The target is bacterial 2-amino-4-hydroxy-6-hydroxymethyldihydropteridine diphosphokinase.

Target sequence: MYTYYISVGSNMGDKKGYIHSAFQSLQQHEAVSKVISSTLIETEPWGYTEQDTFVNGMWFCESTLEPHQMLGLIQCLEKGAGRKRLIHWGPRTLDLDIILAYDSQGAMLSLNDATLVVPHPHFWDRSFVLEPLYELLPTFTYKDMTINERLAQLSE

Starting nanobody, numbered sequentially rather than by an antibody scheme: EVQLLESGGGEVQPGGSLRLSCAASGFTISSNIMHWYRQAPGKQREWVSTIWTGGRTRYASSVKGRFTISRDNAKNTLYLQMSSLRAEDTAVYYCAKLNREATTFDEFHYWGQGTLVTVKP

This is the structural model for those sequences.
Amino acid sequence: MYTYYISVGSNMGDKKGYIHSAFQSLQQHEAVSKVISSTLIETEPWGYTEQDTFVNGMWFCESTLEPHQMLGLIQCLEKGAGRKRLIHWGPRTLDLDIILAYDSQGAMLSLNDATLVVPHPHFWDRSFVLEPLYELLPTFTYKDMTINERLAQLSE
Amino acid sequence: EVQLLESGGGEVQPGGSLRLSCAASGFTISSNIMHWYRQAPGKQREWVSTIWTGGRTRYASSVKGRFTISRDNAKNTLYLQMSSLRAEDTAVYYCAKLNREATTFDEFHYWGQGTLVTVKP
């Protein structure tokens, strides 16, 4: 039994609808036993003023799927949302990223291979990841720092 | 037992101000992430604002610059100061916190009973 924290984002179309539909598909998957969502928050768009705001959140997930299997599942969920990337850094219907993973004994996994890096290589620098992560995992520390301490650094 | 009680709603003219309160019991608001939501007639409940335990705040784009979330830890009370109110702000306002025991998407928060804000056209 693995535990996953999955960042979710959308800034195009029916943003909350895409997130909700993907969440239900994940929850209904036979290898997934428990799914909890953080509050979905709005964050400022970056790069394109014609876009709606981003909606961001975090999912907690318990699953028998190993990390590469979970990656495959969330990629399928993104594809099912009609993933459209008209410009390289433009709007996204659904964006899912594995942020953290834990094994059945509660040990945090460290993966760094050609297809998957866990913990996510940029998560510690992104307030739109750390804020919803804190809601689900308030005791988390990384590099000798709490999420609140890191968020204070990032607000500079 | 988690309980949330909203108050302070009422009727107001466009451009007016109101302060909403949410009295919390069964937990300490300073140790919890707290949210405001609203629901206009015939619409889905929408997120308005969040305050984190460290004091960071975020706002929906529709209210940013007009609404301020805050708390009084001694009174265990959450606030939403609303100013420059518009007709589209008419809704029932709810405070909320995460419910980690939820099993469906619609149950992830504890909710209060709500307080009605009406902004006259």

Nothing here has been tested at the bench: the structures and all effects on binding are computed predictions.

## Variant 1: Tyr59Phe

Tyr59, in the binder's CDR2, makes no consistent contact with the target, and this substitution removes only its hydroxyl. The calculation favors the variant over the starting design.

Phe59 makes no consistent contact either, so the interface does not explain the gain. Tyr59Phe is carried forward in the running best.

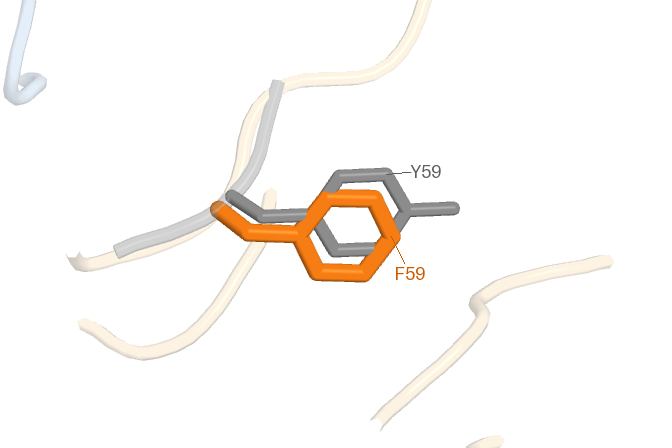
Tyr59Phe, with the old side chain in gray and the new one in orange; target residues, blue in the close-ups, are too distant to be drawn here. Throughout, dashed lines are the polar contacts of just the one model drawn; the text goes by what most predictions agree on, which may be fewer bonds.

## Variant 2: Thr104Asp

Thr104 in CDR3 only grazes target Gln27, and aspartate puts a negative charge there. Predicted affinity is essentially unchanged.

Asp104 brushes the same glutamine and finds no new partner, which probably explains the indifference. The running best keeps threonine.

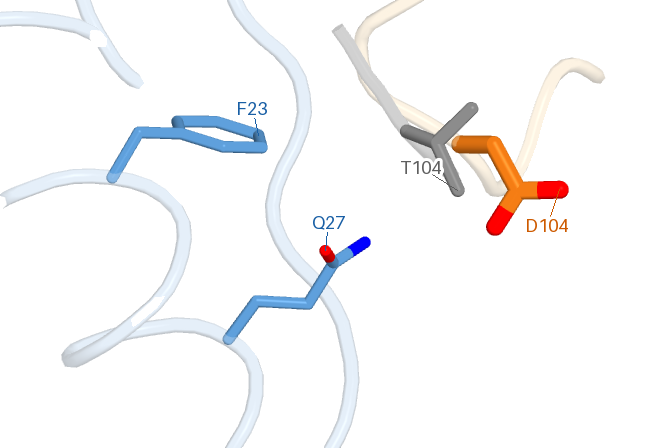
Thr104Asp beside target Phe23 and Gln27.

## Variant 3: Arg56Tyr

Arg56 in CDR2 forms a salt bridge with target Glu131 and rests against target Leu151. With tyrosine in its place, the modelled interface deteriorates.

Tyr56 lies against Glu131 and hydrogen-bonds to it, but the Leu151 contact is gone, and binder Thr53 loses its packing with target Tyr134. A neutral hydrogen bond is likely a poor exchange for a charge pair, so Arg56 stays.

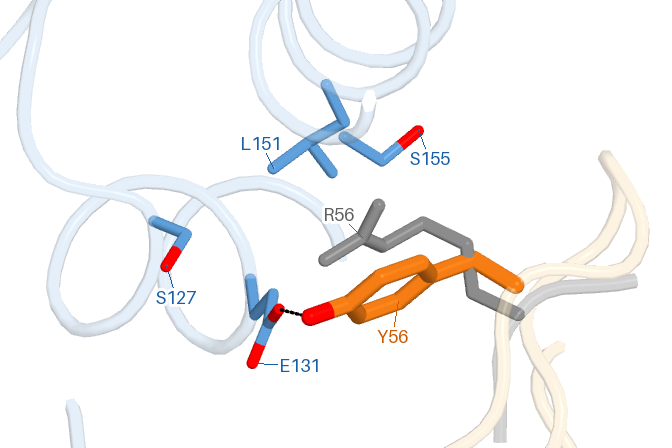
Arg56Tyr with target Ser127, Glu131, Leu151 and Ser155.

## Variant 4: Arg56Leu

The same binder arginine, which pairs with target Glu131 and touches Leu151, now becomes leucine. This is expected to reduce affinity sharply, and it is not kept.

Leu56 sits against Glu131, offering the carboxylate neither a countercharge nor a hydrogen bond. That may be why it fares worse than tyrosine does here.

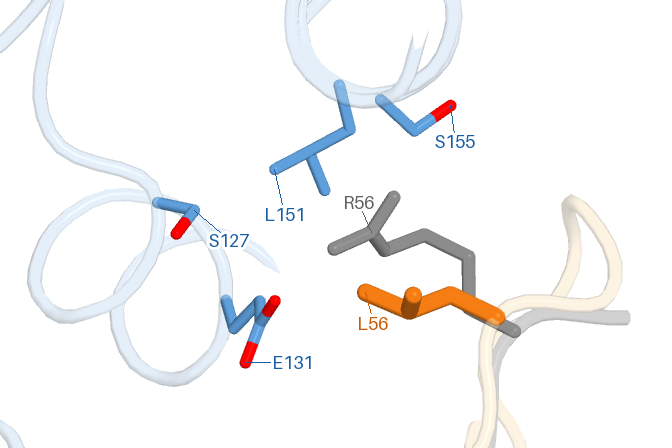
Arg56Leu among target Ser127, Glu131, Leu151 and Ser155.

## Variant 5: Thr103Gln

Thr103 in CDR3 uses its backbone to hydrogen-bond with target Gln27. Replacing it with the longer glutamine is disfavored by the calculation.

Gln103 keeps that bond, so the contacts give no explanation. Possibly the beta-branched threonine supports the loop's shape better. It remains in the running best.

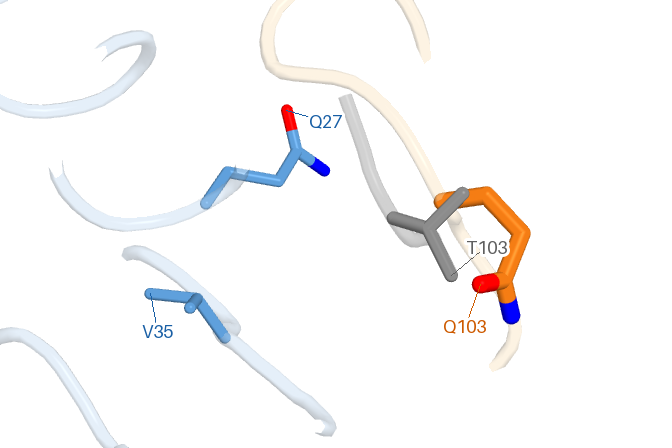
Thr103Gln near target Gln27 and Val35.

## Variant 6: Leu98Lys

Leu98, near the start of CDR3, leans against target Glu135. Lysine brings a positive charge to the neighborhood of that acid. The modelled interface deteriorates, and leucine is retained.

Lys98 still touches Glu135 and adds a hydrogen bond to the backbone of target Ser37, but no salt bridge forms. The new bond may not repay the cost of drawing a charged amine out of water.

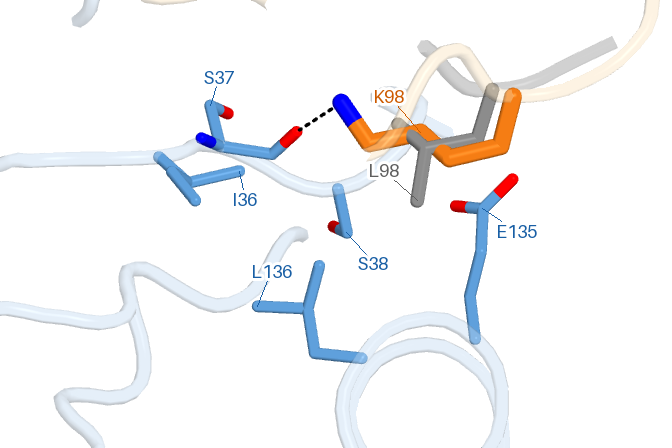
Leu98Lys with target Ile36, Ser37, Ser38, Glu135 and Leu136.

## Variant 7: Arg56Ile

Isoleucine, hydrophobic and beta-branched, replaces the CDR2 arginine that spans target Glu131 and Leu151. The calculation strongly disfavors it.

Ile56 preserves the contact with Leu151 but no longer engages Glu131. Hydrophobic packing alone apparently cannot stand in for the salt bridge, and the running best is unchanged.

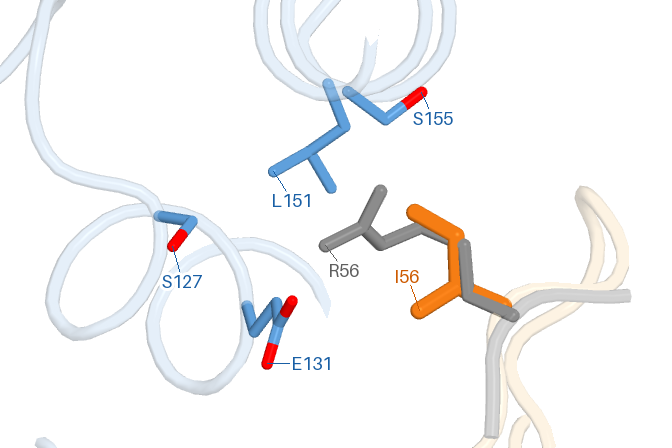
Arg56Ile alongside target Ser127, Glu131, Leu151 and Ser155.

## Variant 8: His109Ile

His109, toward the end of CDR3, sits against target Thr39 and hydrogen-bonds to it. Isoleucine here is expected to reduce affinity greatly, so the substitution is dropped.

The model cannot place this variant reliably on the target, leaving no new contacts to interpret. Losing the imidazole's bond to Thr39 is a plausible cause, since isoleucine has no polar side-chain group.

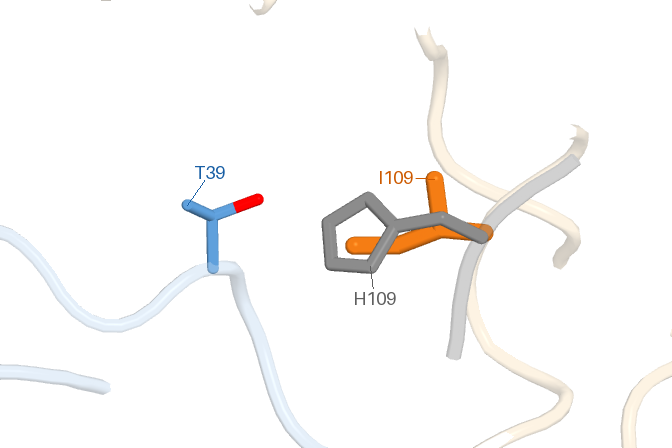
His109Ile and target Thr39.

## Variant 9: Phe108Asn

Phe108 in CDR3 lies against target Phe23 and Ser37. Asparagine trades its aromatic ring for a small polar amide. The modelled interface improves.

Asn108 gives up the ring's packing but hydrogen-bonds to the backbone of Ser37, while binder Leu98 gains contact with target Ser38. This end of a target strand seems better served by a polar partner, and the smaller residue may let the loop settle closer. Phe108Asn joins Tyr59Phe in the running best.

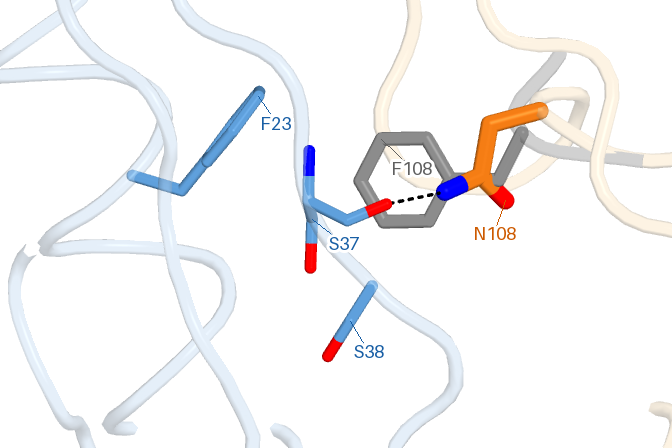
Phe108Asn with target Phe23, Ser37 and Ser38.

## Variant 10: Trp52Tyr

Trp52 in CDR2 contacts target Ile41 and Glu131 and hydrogen-bonds to the Glu131 backbone. With the smaller ring of tyrosine, the calculation shows no clear preference.

Tyr52 still touches Glu131 but loses Ile41 and the hydrogen bond, and binder Arg58 stops packing against Glu131. The contacts do not reveal why these losses cost so little. Trp52 is kept.

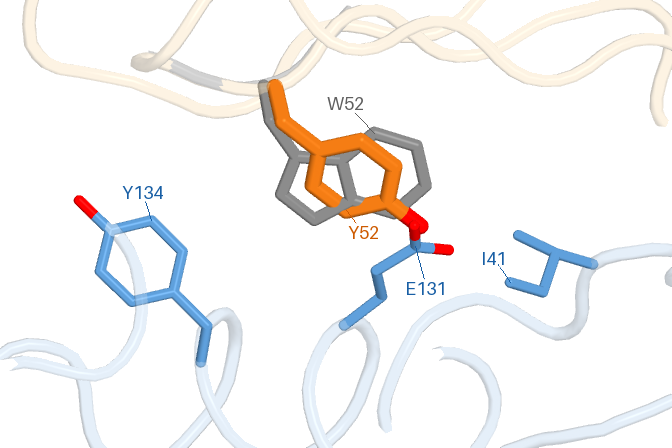
Trp52Tyr near target Ile41, Glu131 and Tyr134.

## Variant 11: His35Trp

His35 in CDR1 nestles against target Thr39 and hydrogen-bonds to both Thr39 and Glu135. When it is enlarged to tryptophan, the modelled interface deteriorates severely.

No trustworthy binding geometry emerges. The indole is probably too bulky for the site, and it cannot both donate and accept hydrogen bonds as imidazole can. His35 stays.

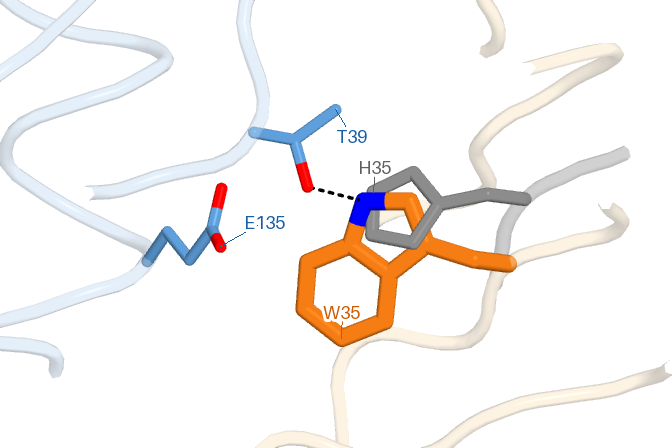
His35Trp with target Thr39 and Glu135.

## Variant 12: Arg58Gly

Arg58 in CDR2 forms a salt bridge with target Glu131, hydrogen-bonds to Ser127, and lies along Thr43 and Glu131. Glycine removes the whole side chain. A large drop in affinity is expected, and the variant is set aside.

Gly58 has no lasting contact with the target, and binder Trp52 loses its bond to the Glu131 backbone. This suggests that the arginine both grips the target and steadies its neighbor, though glycine's flexibility could also contribute.

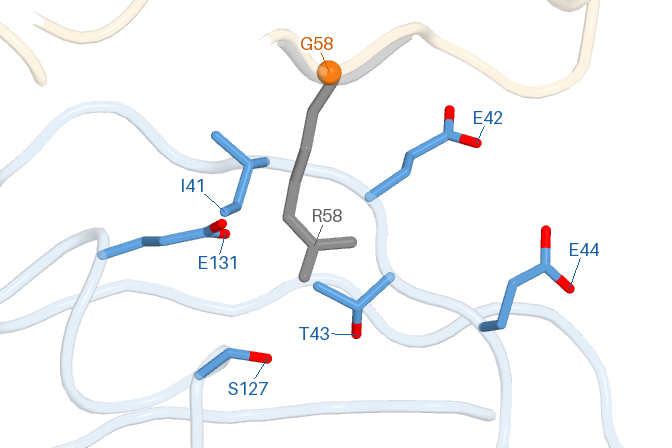
Arg58Gly with target Ile41 through Glu44, Ser127 and Glu131.

## Variant 13: Arg56Leu

In the running best, which now includes Asn108, binder Arg56 hydrogen-bonds to target Ser155 as well as pairing with Glu131 and touching Leu151. Leucine in this background is disfavored by the calculation, though less heavily than before.

Leu56 again merely rests against Glu131. The missing charge pair remains the likeliest reason, and arginine is retained.

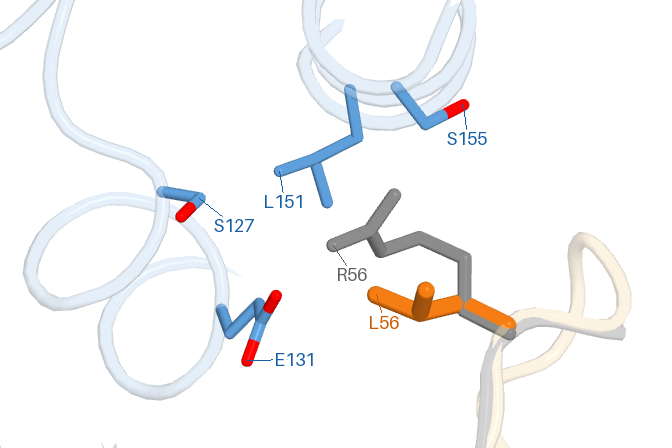
Arg56Leu shown with target Ser127, Glu131, Leu151 and Ser155.

## Variant 14: Thr104Asp

Binder Thr104 has no persistent target contact in the current running best. Changing it to aspartate here is expected to enhance affinity.

Asp104 only skims target Phe23, too little to explain the gain. The same substitution is neutral before Phe108Asn, so its value may depend on how that change arranges CDR3. Thr104Asp is carried forward.

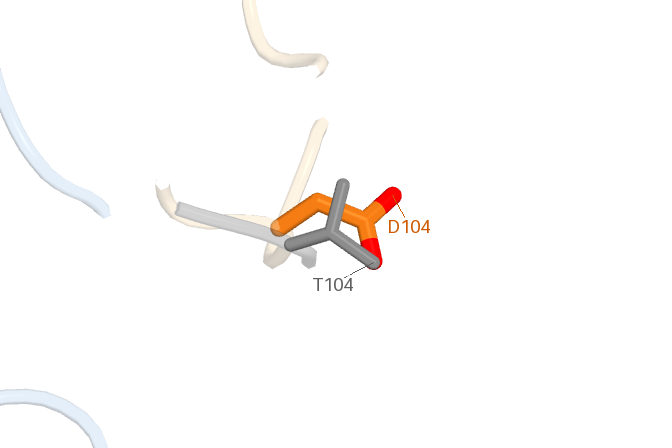
Thr104Asp, with no target residue near enough to be drawn.

## Variant 15: Trp52Tyr

With Asp104 in place, binder Trp52 still touches target Ile41 and Glu131 and bonds to the latter's backbone. Tyrosine leaves predicted affinity about where it is.

As before, Tyr52 retains only the packing against Glu131, and binder Arg58 loses its own packing there. The position seems to accept either aromatic ring, and the running best keeps tryptophan.

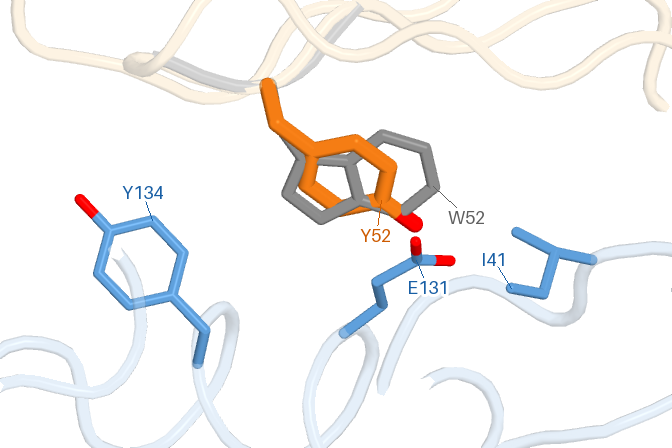
Trp52Tyr beside target Ile41, Glu131 and Tyr134.

## Variant 16: Arg58Tyr

Tyrosine puts a large, neutral side chain in place of binder Arg58, which engages target Thr43 and Ser127 and forms a salt bridge with Glu131. The variant is heavily disfavored by the calculation and is not kept.

Its placement on the target is too uncertain to assign contacts. Taken with the glycine result, this suggests that the position needs arginine's charge and reach, and that bulk is no substitute.

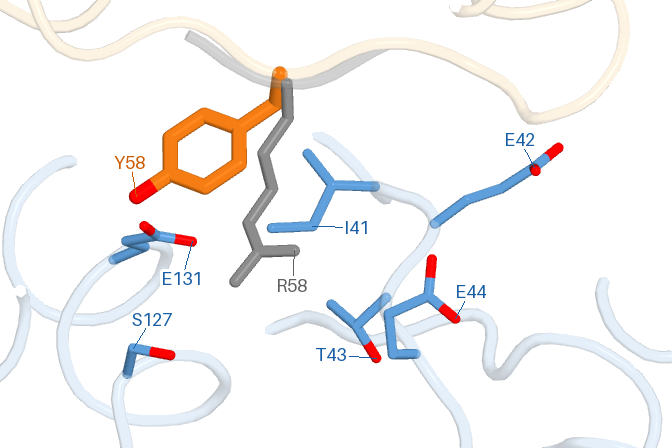
Arg58Tyr laid onto the earlier design's pose, with target Ile41 through Glu44, Ser127 and Glu131.

## The overall best design

The overall best is Tyr59Phe + Thr104Asp + Phe108Asn. The calculation strongly favors it over the starting nanobody, and its interface is predicted with confidence.

Final sequence: EVQLLESGGGEVQPGGSLRLSCAASGFTISSNIMHWYRQAPGKQREWVSTIWTGGRTRFASSVKGRFTISRDNAKNTLYLQMSSLRAEDTAVYYCAKLNREATDFDENHYWGQGTLVTVKP

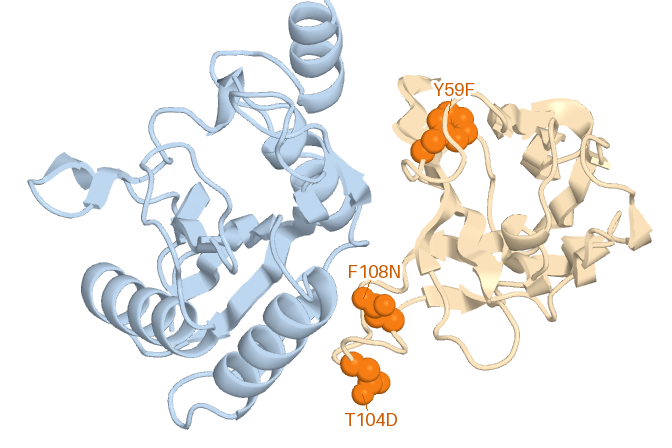
The final complex, with the target in pale blue, the binder in pale orange, and the side chains of Tyr59Phe + Thr104Asp + Phe108Asn as orange spheres.

The predictions favor a binder that meets target Glu131 with long, positively charged side chains, here Arg56 and Arg58. At target Thr39 they favor compact hydrogen-bonding partners, binder His35 and His109, although each is compared with only one alternative. Binder position 52 takes tryptophan or tyrosine about equally well. Binder Trp47, Ser61 and Lys64 cover target Ile41, Glu42 and Glu44, and binder Phe105 lies on the target helix carrying Phe23, but these positions are never varied, so their preferences are unknown.

In CDR3, the predictions prefer leucine at 98, threonine at 103, and a small amide at 108 that can bond to the backbone of target Ser37. Binder Phe59 and Asp104 help without clear contacts, the latter only in the background containing Asn108.

The changes to avoid, by these predictions, are neutral replacements for either arginine facing Glu131, an oversized ring at binder position 35, a purely hydrophobic side chain at 109, and a charge at 98 that finds no salt-bridge partner.